Interviewer: The target is 2-C-methyl-D-erythritol 4-phosphate cytidylyltransferase from Chlamydiia: MKIISLILLAGGKGTRMGSEIPKVFLSLKKRAIILHSFELFSSMKEIDEIVVVCPKSYHSYFPSGTRFANPGKERQDSVENGFKKTTGDIILIHDGARPFITKEDVLKLLHEGIPTGAATLGSPIKNTIKQVDQNSLVEKTLDRSLLYEMYTPQLLKRELLEKGLAAAKEQKLTDDVALAELIGHPVKIVTGSSHNIKITHPIDLKLAEIL

The starting binder is a nanobody, numbered sequentially: QVQLQESGGGLVQAGGSLRLSCAASGSISGFWIAGWYRQAPGKEREFVAGIFWGGSTDYADSVKGRFTISRDNAKNTVYLQMNSLKPEDTAVYYCAVIQDFRVGLDFSDEEDYDYWGQGTQVTVSS

This is the structural model for those sequences.
Amino acid sequence: MKIISLILLAGGKGTRMGSEIPKVFLSLKKRAIILHSFELFSSMKEIDEIVVVCPKSYHSYFPSGTRFANPGKERQDSVENGFKKTTGDIILIHDGARPFITKEDVLKLLHEGIPTGAATLGSPIKNTIKQVDQNSLVEKTLDRSLLYEMYTPQLLKRELLEKGLAAAKEQKLTDDVALAELIGHPVKIVTGSSHNIKITHPIDLKLAEIL
Amino acid sequence: QVQLQESGGGLVQAGGSLRLSCAASGSISGFWIAGWYRQAPGKEREFVAGIFWGGSTDYADSVKGRFTISRDNAKNTVYLQMNSLKPEDTAVYYCAVIQDFRVGLDFSDEEDYDYWGQGTQVTVSS
């Protein structure tokens, strides 16, 4: 009944990784980082289409027949470019730098997220978090039982993503479900595995090799 | 048109090893999915192992831990390393490929495969 589209983001070049190419094309366990999640989503019967947002010069990393969109200036421009290539009623947006997403977590996100129209994977904060002033003095300890870190995929109904992108214009948002927040729509957190890390720095890649 | 040629089959004693190869030739720029199937006399053909373009794999429960599928995309070749062979592994082994990317496919759906090899006999004696 519902058509589910994935937007898979390659992201920008891997400056924090010391790389001139997008970090998702660096090798992890003898494969490009992005191919780990690309193949996981491609193997799921629940996913009806995939659009990869990456520069044309890297299209050869993907099998023949893959659908692409050009990256934009900011994350949300890349999301918009990918979105324009989708036909689904439900849009999933995933960071290509998160190779360890599992089918179980994607299914959980779909089950819990589709009824609400806007949802994201996340996990409870493990460390104590302090709010500080401009002098690095502690103002208070935050209640971490109410704090989650956000992962991907993130889920938005087509209508909400469309309205959110229109409302955001030139604003720089920190994640994709913030588009729903911008237009006043509630966002559901779906707890997933904390192993769904984002490869951001060289140490992350070393740790990922043992996961 | 793509042609698949298996090699590496033969007779081996139980506990032994064999390495099968499947070389693709013809008009091919690569394949999205490659798989190995096998058919013992009087039985239906069954999935053994599969591998995606980027290297993700899956195996039938009966061969997990003993068989390893791999691919060399530069040579358009797929391999099956078979260790700790048992008499029940005796079968004709077929390779198969799906050339172009499509979502929602899995390794065990025979009807989705575009091309099949002719098969190579593996016989494991006790």

Designer: All structures and binding changes here are computed, and none is confirmed by measurement.

Interviewer: What does W to V at binder position 32 do to target engagement?

Designer: Predicted engagement is far weaker. In CDR1, W32 lies against target F38, E39, S42 and P63. Valine probably cannot span that patch, and the variant has no reliable pose.

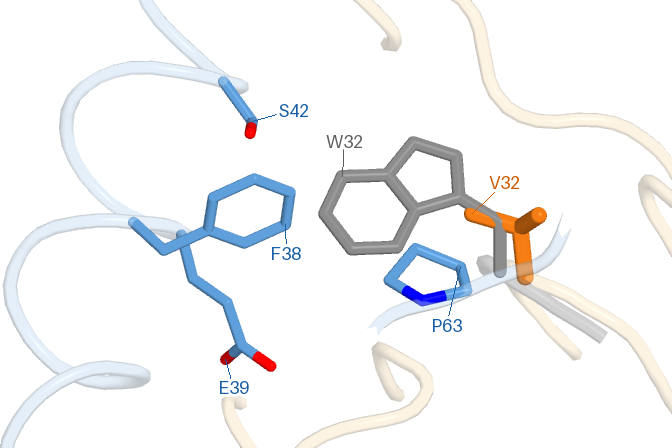
W to V at position 32 beside target F38, E39, S42 and P63, with the old side chain gray, the new orange and target residues blue. In every panel, a dashed line is a polar contact in that particular model; the text counts only contacts that most of the models share.

Interviewer: Would S to R at position 29 bind better or worse than the start?

Designer: Better, by prediction, so it carries forward. S29 makes no lasting contact, while the longer arginine hydrogen-bonds to target S64. Binder F101 also gains contact with target I50.

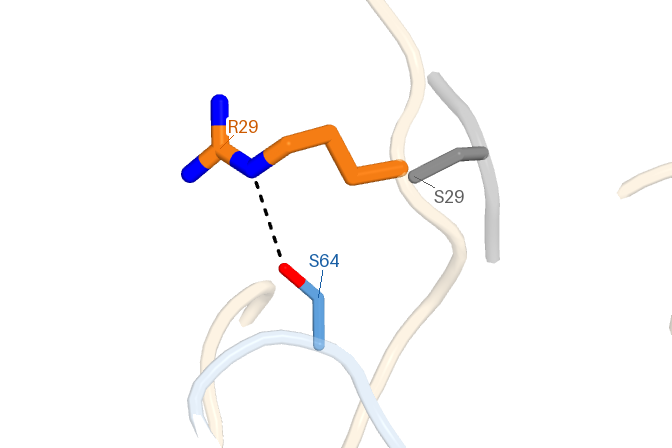
S to R at position 29, near target S64.

Interviewer: Does combining W to F at position 32, F to W at 52 and F to T at 101 tighten binding?

Designer: No, predicted binding is far weaker, with no dependable pose. Binder W32 and F101 share target F38, S42 and P63, while F52 meets target E39 and S43. Shrinking both partners of the shared patch may hollow it out, though the effects aren't separated.

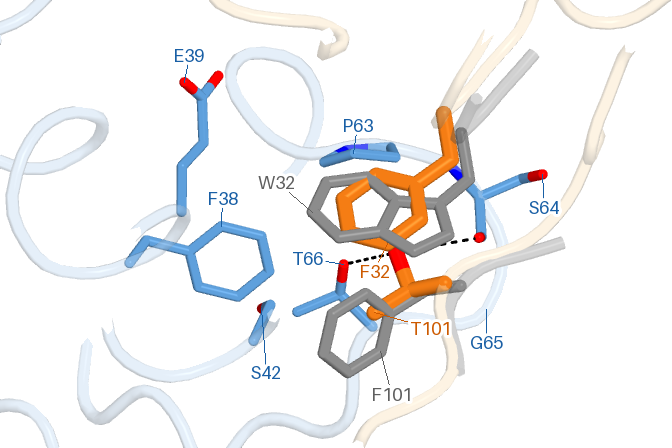
F to T at position 101 and W to F at 32, near target F38, S42 and P63.

Interviewer: How would F to Y at position 52 with L to F at 105 change the interaction?

Designer: They are expected to strengthen it, and both stay. Y52 keeps a ring against target E39 but loses target S43, while F105, like the leucine, only grazes the target. These contacts don't explain the gain.

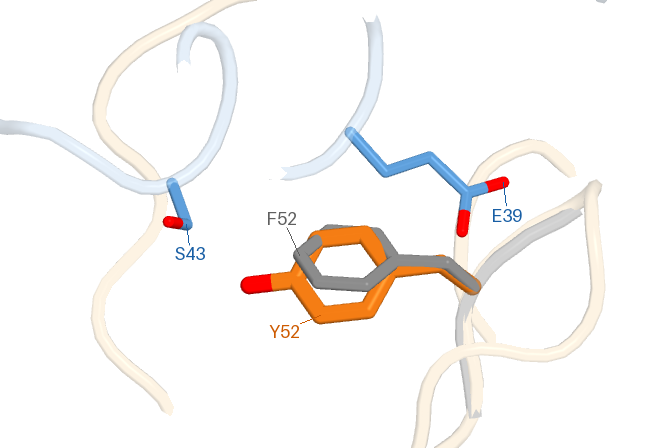
F to Y at position 52, beside target E39 and S43.

Interviewer: Suppose we have Y to K at position 52, S to A at 56 and I to T at 98. What happens?

Designer: Computed binding drops sharply. K52 hydrogen-bonds to the backbone of target E39, but alanine gives up serine's hydrogen bonds to target R31 and E39. Position 98 makes no stable contact either way. Losing the ring, those bonds or both may be responsible.

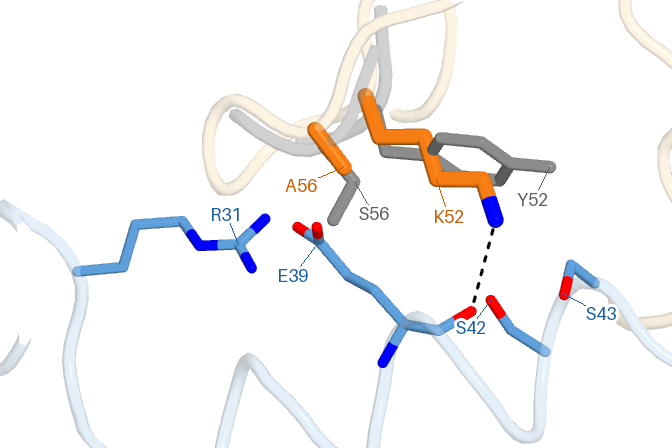
Y to K at position 52 and S to A at 56, near target R31 and E39.

Interviewer: What follows for engagement from S to R at position 56, D to Y at 100 and F to L at 107?

Designer: Stronger engagement is predicted, making this the best design so far. R56 loses serine's side-chain hydrogen bonds but keeps its backbone bond to target E39 and rests against that residue, plausibly helped by opposite charges. Y100 leans on target S64 where aspartate hydrogen-bonds, and position 107 stays out of contact. Binder G54 gains a backbone bond to target R31, while binder R29 loses its bond to S64. No single mutation can take the credit.

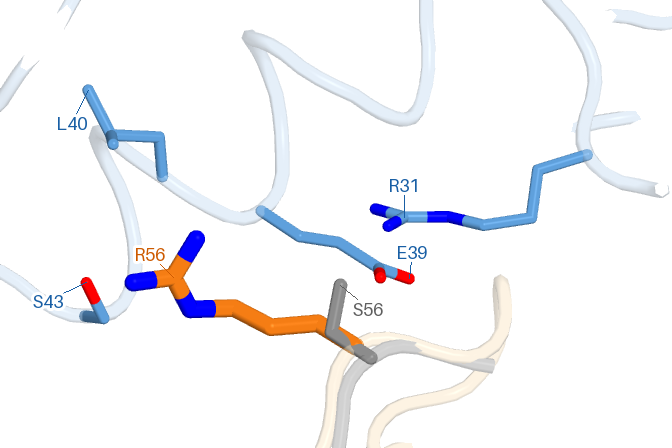
S to R at position 56, near target R31, E39, L40 and S43.

Interviewer: Is F to N at position 101 with V to A at 103 better or worse than that?

Designer: Far worse in the prediction, with no convincing pose. In CDR3, F101 covers target F38, I50, P63, G65 and T66, and V103 meets target S42, D48 and I50. The smaller replacements probably remove too much nonpolar surface.

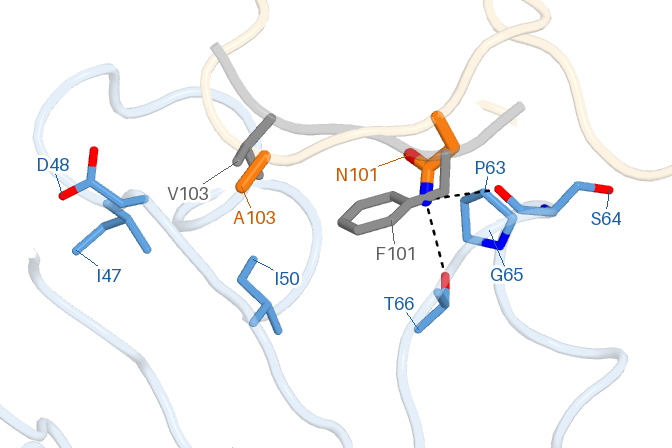
F to N at position 101 and V to A at 103, near target D48, I50 and P63.

Interviewer: Does Y to K at position 52 alone bind more tightly?

Designer: No, modelled binding is far weaker, and the binder can't be placed reliably. Y52 now lies against target E39 and S43. Lysine's charge might seem suited to glutamate, but the broad ring appears to matter more.

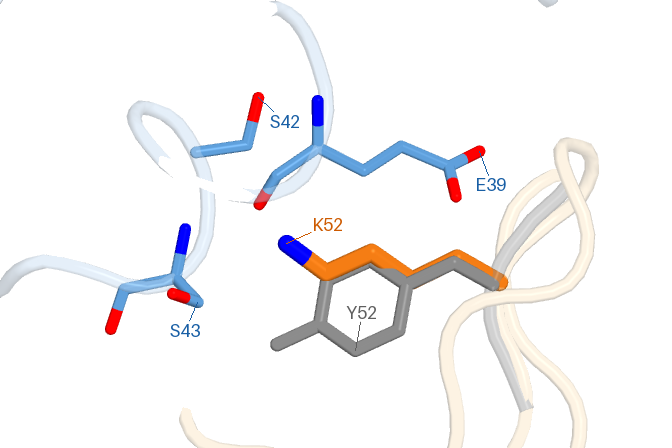
Y to K at position 52, overlaid on the earlier pose beside target E39, S42 and S43.

Interviewer: How would R to S at position 29 with Y to K at 52 affect the interaction?

Designer: It is predicted to weaken greatly, leaving no clear pose. R29 has no persistent contact in the best design so far, and replacing the ring beside target E39 and S43 could account for the drop alone.

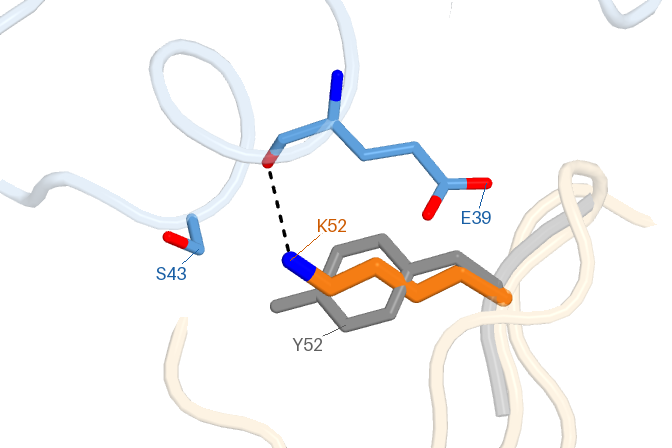
Y to K at position 52, beside target E39 and S43.

Interviewer: Take Y to H at position 52, W to L at 53 and V to I at 103. What happens to binding?

Designer: Predicted binding falls steeply, and the pose is uncertain. Binder W53 touches target L35, Y61, F62 and P63 and hydrogen-bonds to the Y61 backbone, which a leucine side chain cannot do. That may contribute, but the other mutations also alter contact residues.

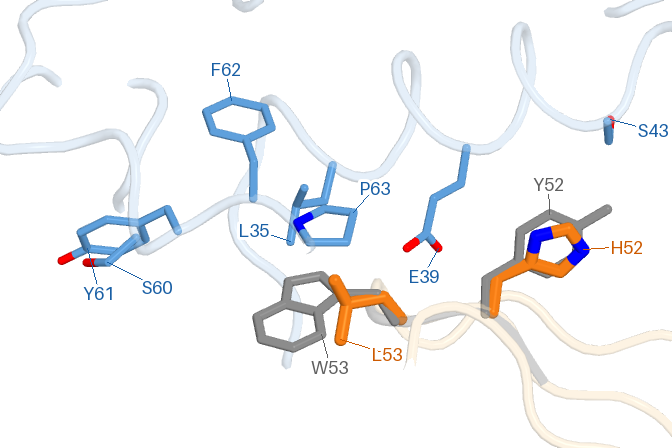
W to L at position 53 and Y to H at 52, overlaid on the earlier pose near target L35, E39, Y61 and P63.

Interviewer: What is the consequence of W to M at position 32?

Designer: Much weaker engagement is expected, with no settled pose. Methionine is hydrophobic, as valine is, so the patch of target F38, E39, S42 and P63 seems to need tryptophan's large, flat surface.

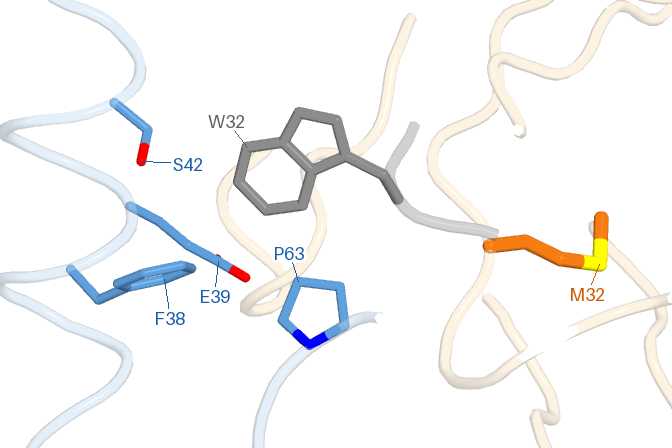
W to M at position 32, overlaid on the earlier pose beside target F38, E39, S42 and P63.

Interviewer: Would V to P at position 103 bind better or worse?

Designer: Far worse, as computed. Proline keeps target I50 but trades S42 and D48 for E49. Binder G104 and F105 gain backbone bonds to target S42, while binder W53 loses target F62. Proline's rigid ring may reshape the loop at a cost those bonds don't repay.

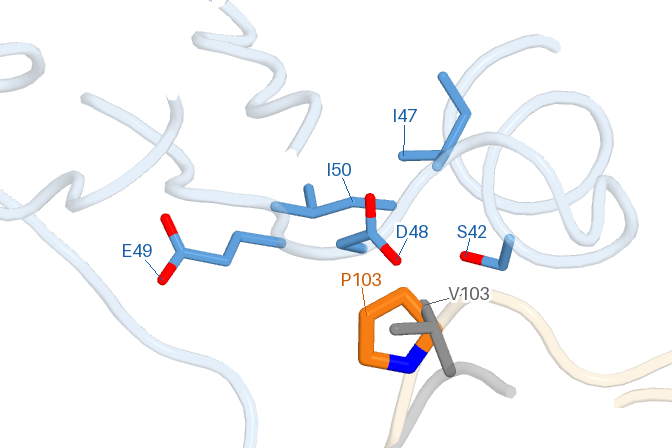
V to P at position 103, near target S42, D48, E49 and I50.

Interviewer: Does Y to N at position 100 with V to M at 103 tighten binding?

Designer: No, it is predicted to be far weaker. N100 loses the contact with target S64. M103 reaches target I47 instead of D48, and binder F101 loses target I50. The longer methionine may crowd its neighbour, though either mutation could be responsible.

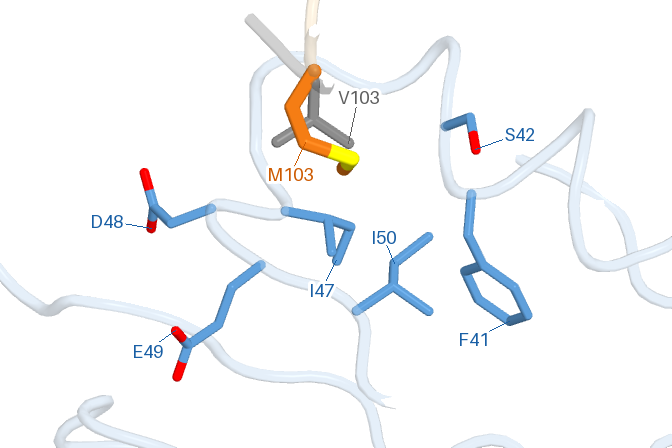
V to M at position 103, near target S42, I47, D48 and I50.

Interviewer: How would Y to K at position 52 with R to A at 56 change things?

Designer: The modelled interaction weakens greatly, with no trustworthy pose. Both original side chains lie against target E39. Removing arginine's nearby positive charge doesn't rescue lysine, which again suggests the ring matters.

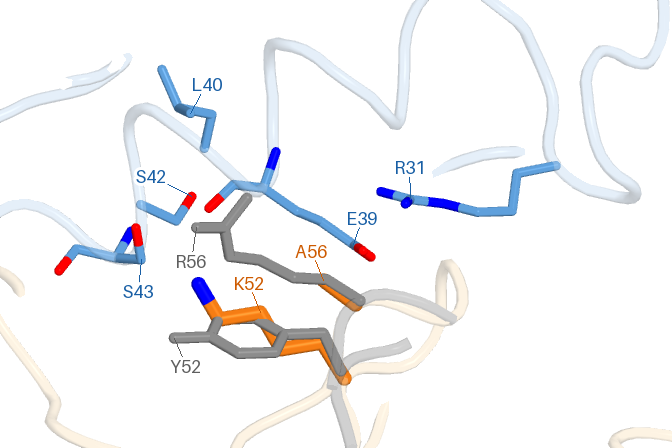
R to A at position 56 and Y to K at 52, overlaid on the earlier pose near target R31, E39 and S43.

Interviewer: What happens with G to V at position 54?

Designer: Predicted binding decreases sharply. G54 hydrogen-bonds through its backbone to target R31 and E39. Valine keeps the E39 bond and touches target R31, L35 and H36, but the binder shifts and its W32 loses target F38, E39 and S42. A side chain here apparently pushes the interface out of register.

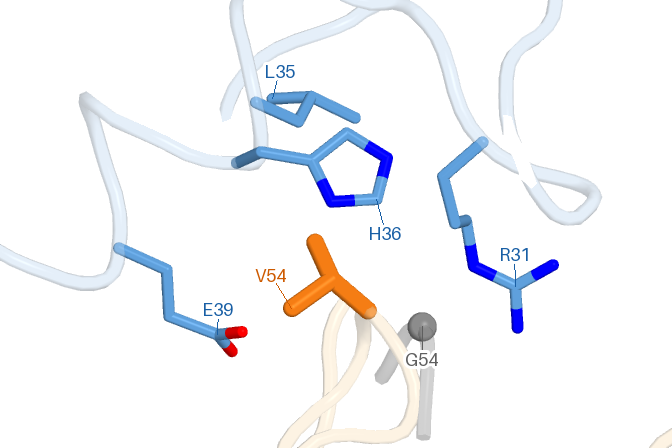
G to V at position 54, with the old binder overlaid on the new pose near target R31, L35, H36 and E39.

Interviewer: What do F to Y at position 101 and V to S at 103 do to engagement?

Designer: It is expected to be far weaker. Y101 keeps most of phenylalanine's contacts and adds a hydrogen bond to target S42, but S103 only brushes the surface, and neither holds target I50. Losing that nonpolar contact is a plausible cause, with neither mutation isolated.

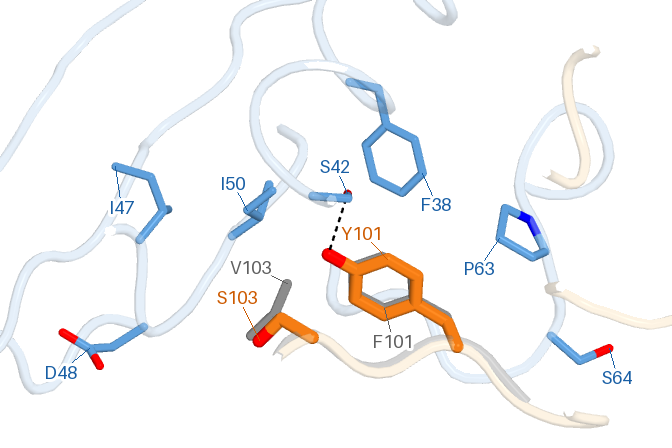
F to Y at position 101 and V to S at 103, near target F38, S42, I50 and P63.

Interviewer: Which design is best overall?

Designer: The one carrying S to R at position 29, F to Y at 52, S to R at 56, D to Y at 100, L to F at 105 and F to L at 107. Its interface is confidently modelled, and it is predicted to bind far better than the start: QVQLQESGGGLVQAGGSLRLSCAASGSIRGFWIAGWYRQAPGKEREFVAGIYWGGRTDYADSVKGRFTISRDNAKNTVYLQMNSLKPEDTAVYYCAVIQYFRVGFDLSDEEDYDYWGQGTQVTVSS

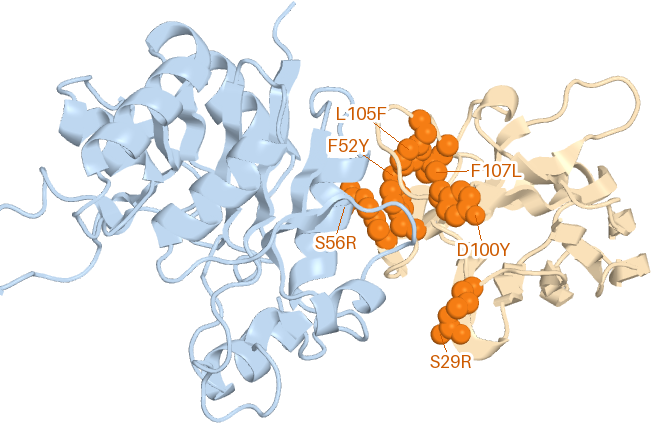
The final complex, with the target pale blue, the binder pale orange and side chains that differ from the start as orange spheres.

Interviewer: What does this target want from a binder?

Designer: The predictions favor large aromatics, binder W32, W53 and F101, around target P63 and its nonpolar neighbours, with compact V103 against target I50. Beside target E39, they favor tyrosine at binder position 52 and glycine at 54. Binder R56 and Y100 suit target E39 and S64, though they, like Y52, arrive together with other mutations. Backbone hydrogen bonds from binder positions 54, 56 and 101 complete the fit.

The predictions argue against smaller residues at 32, lysine at 52, valine at 54 and proline at 103. Combined mutations also caution against shrinking 53 or 101, or making 103 longer or polar. Added hydrogen bonds don't appear to compensate for disturbing this close packing.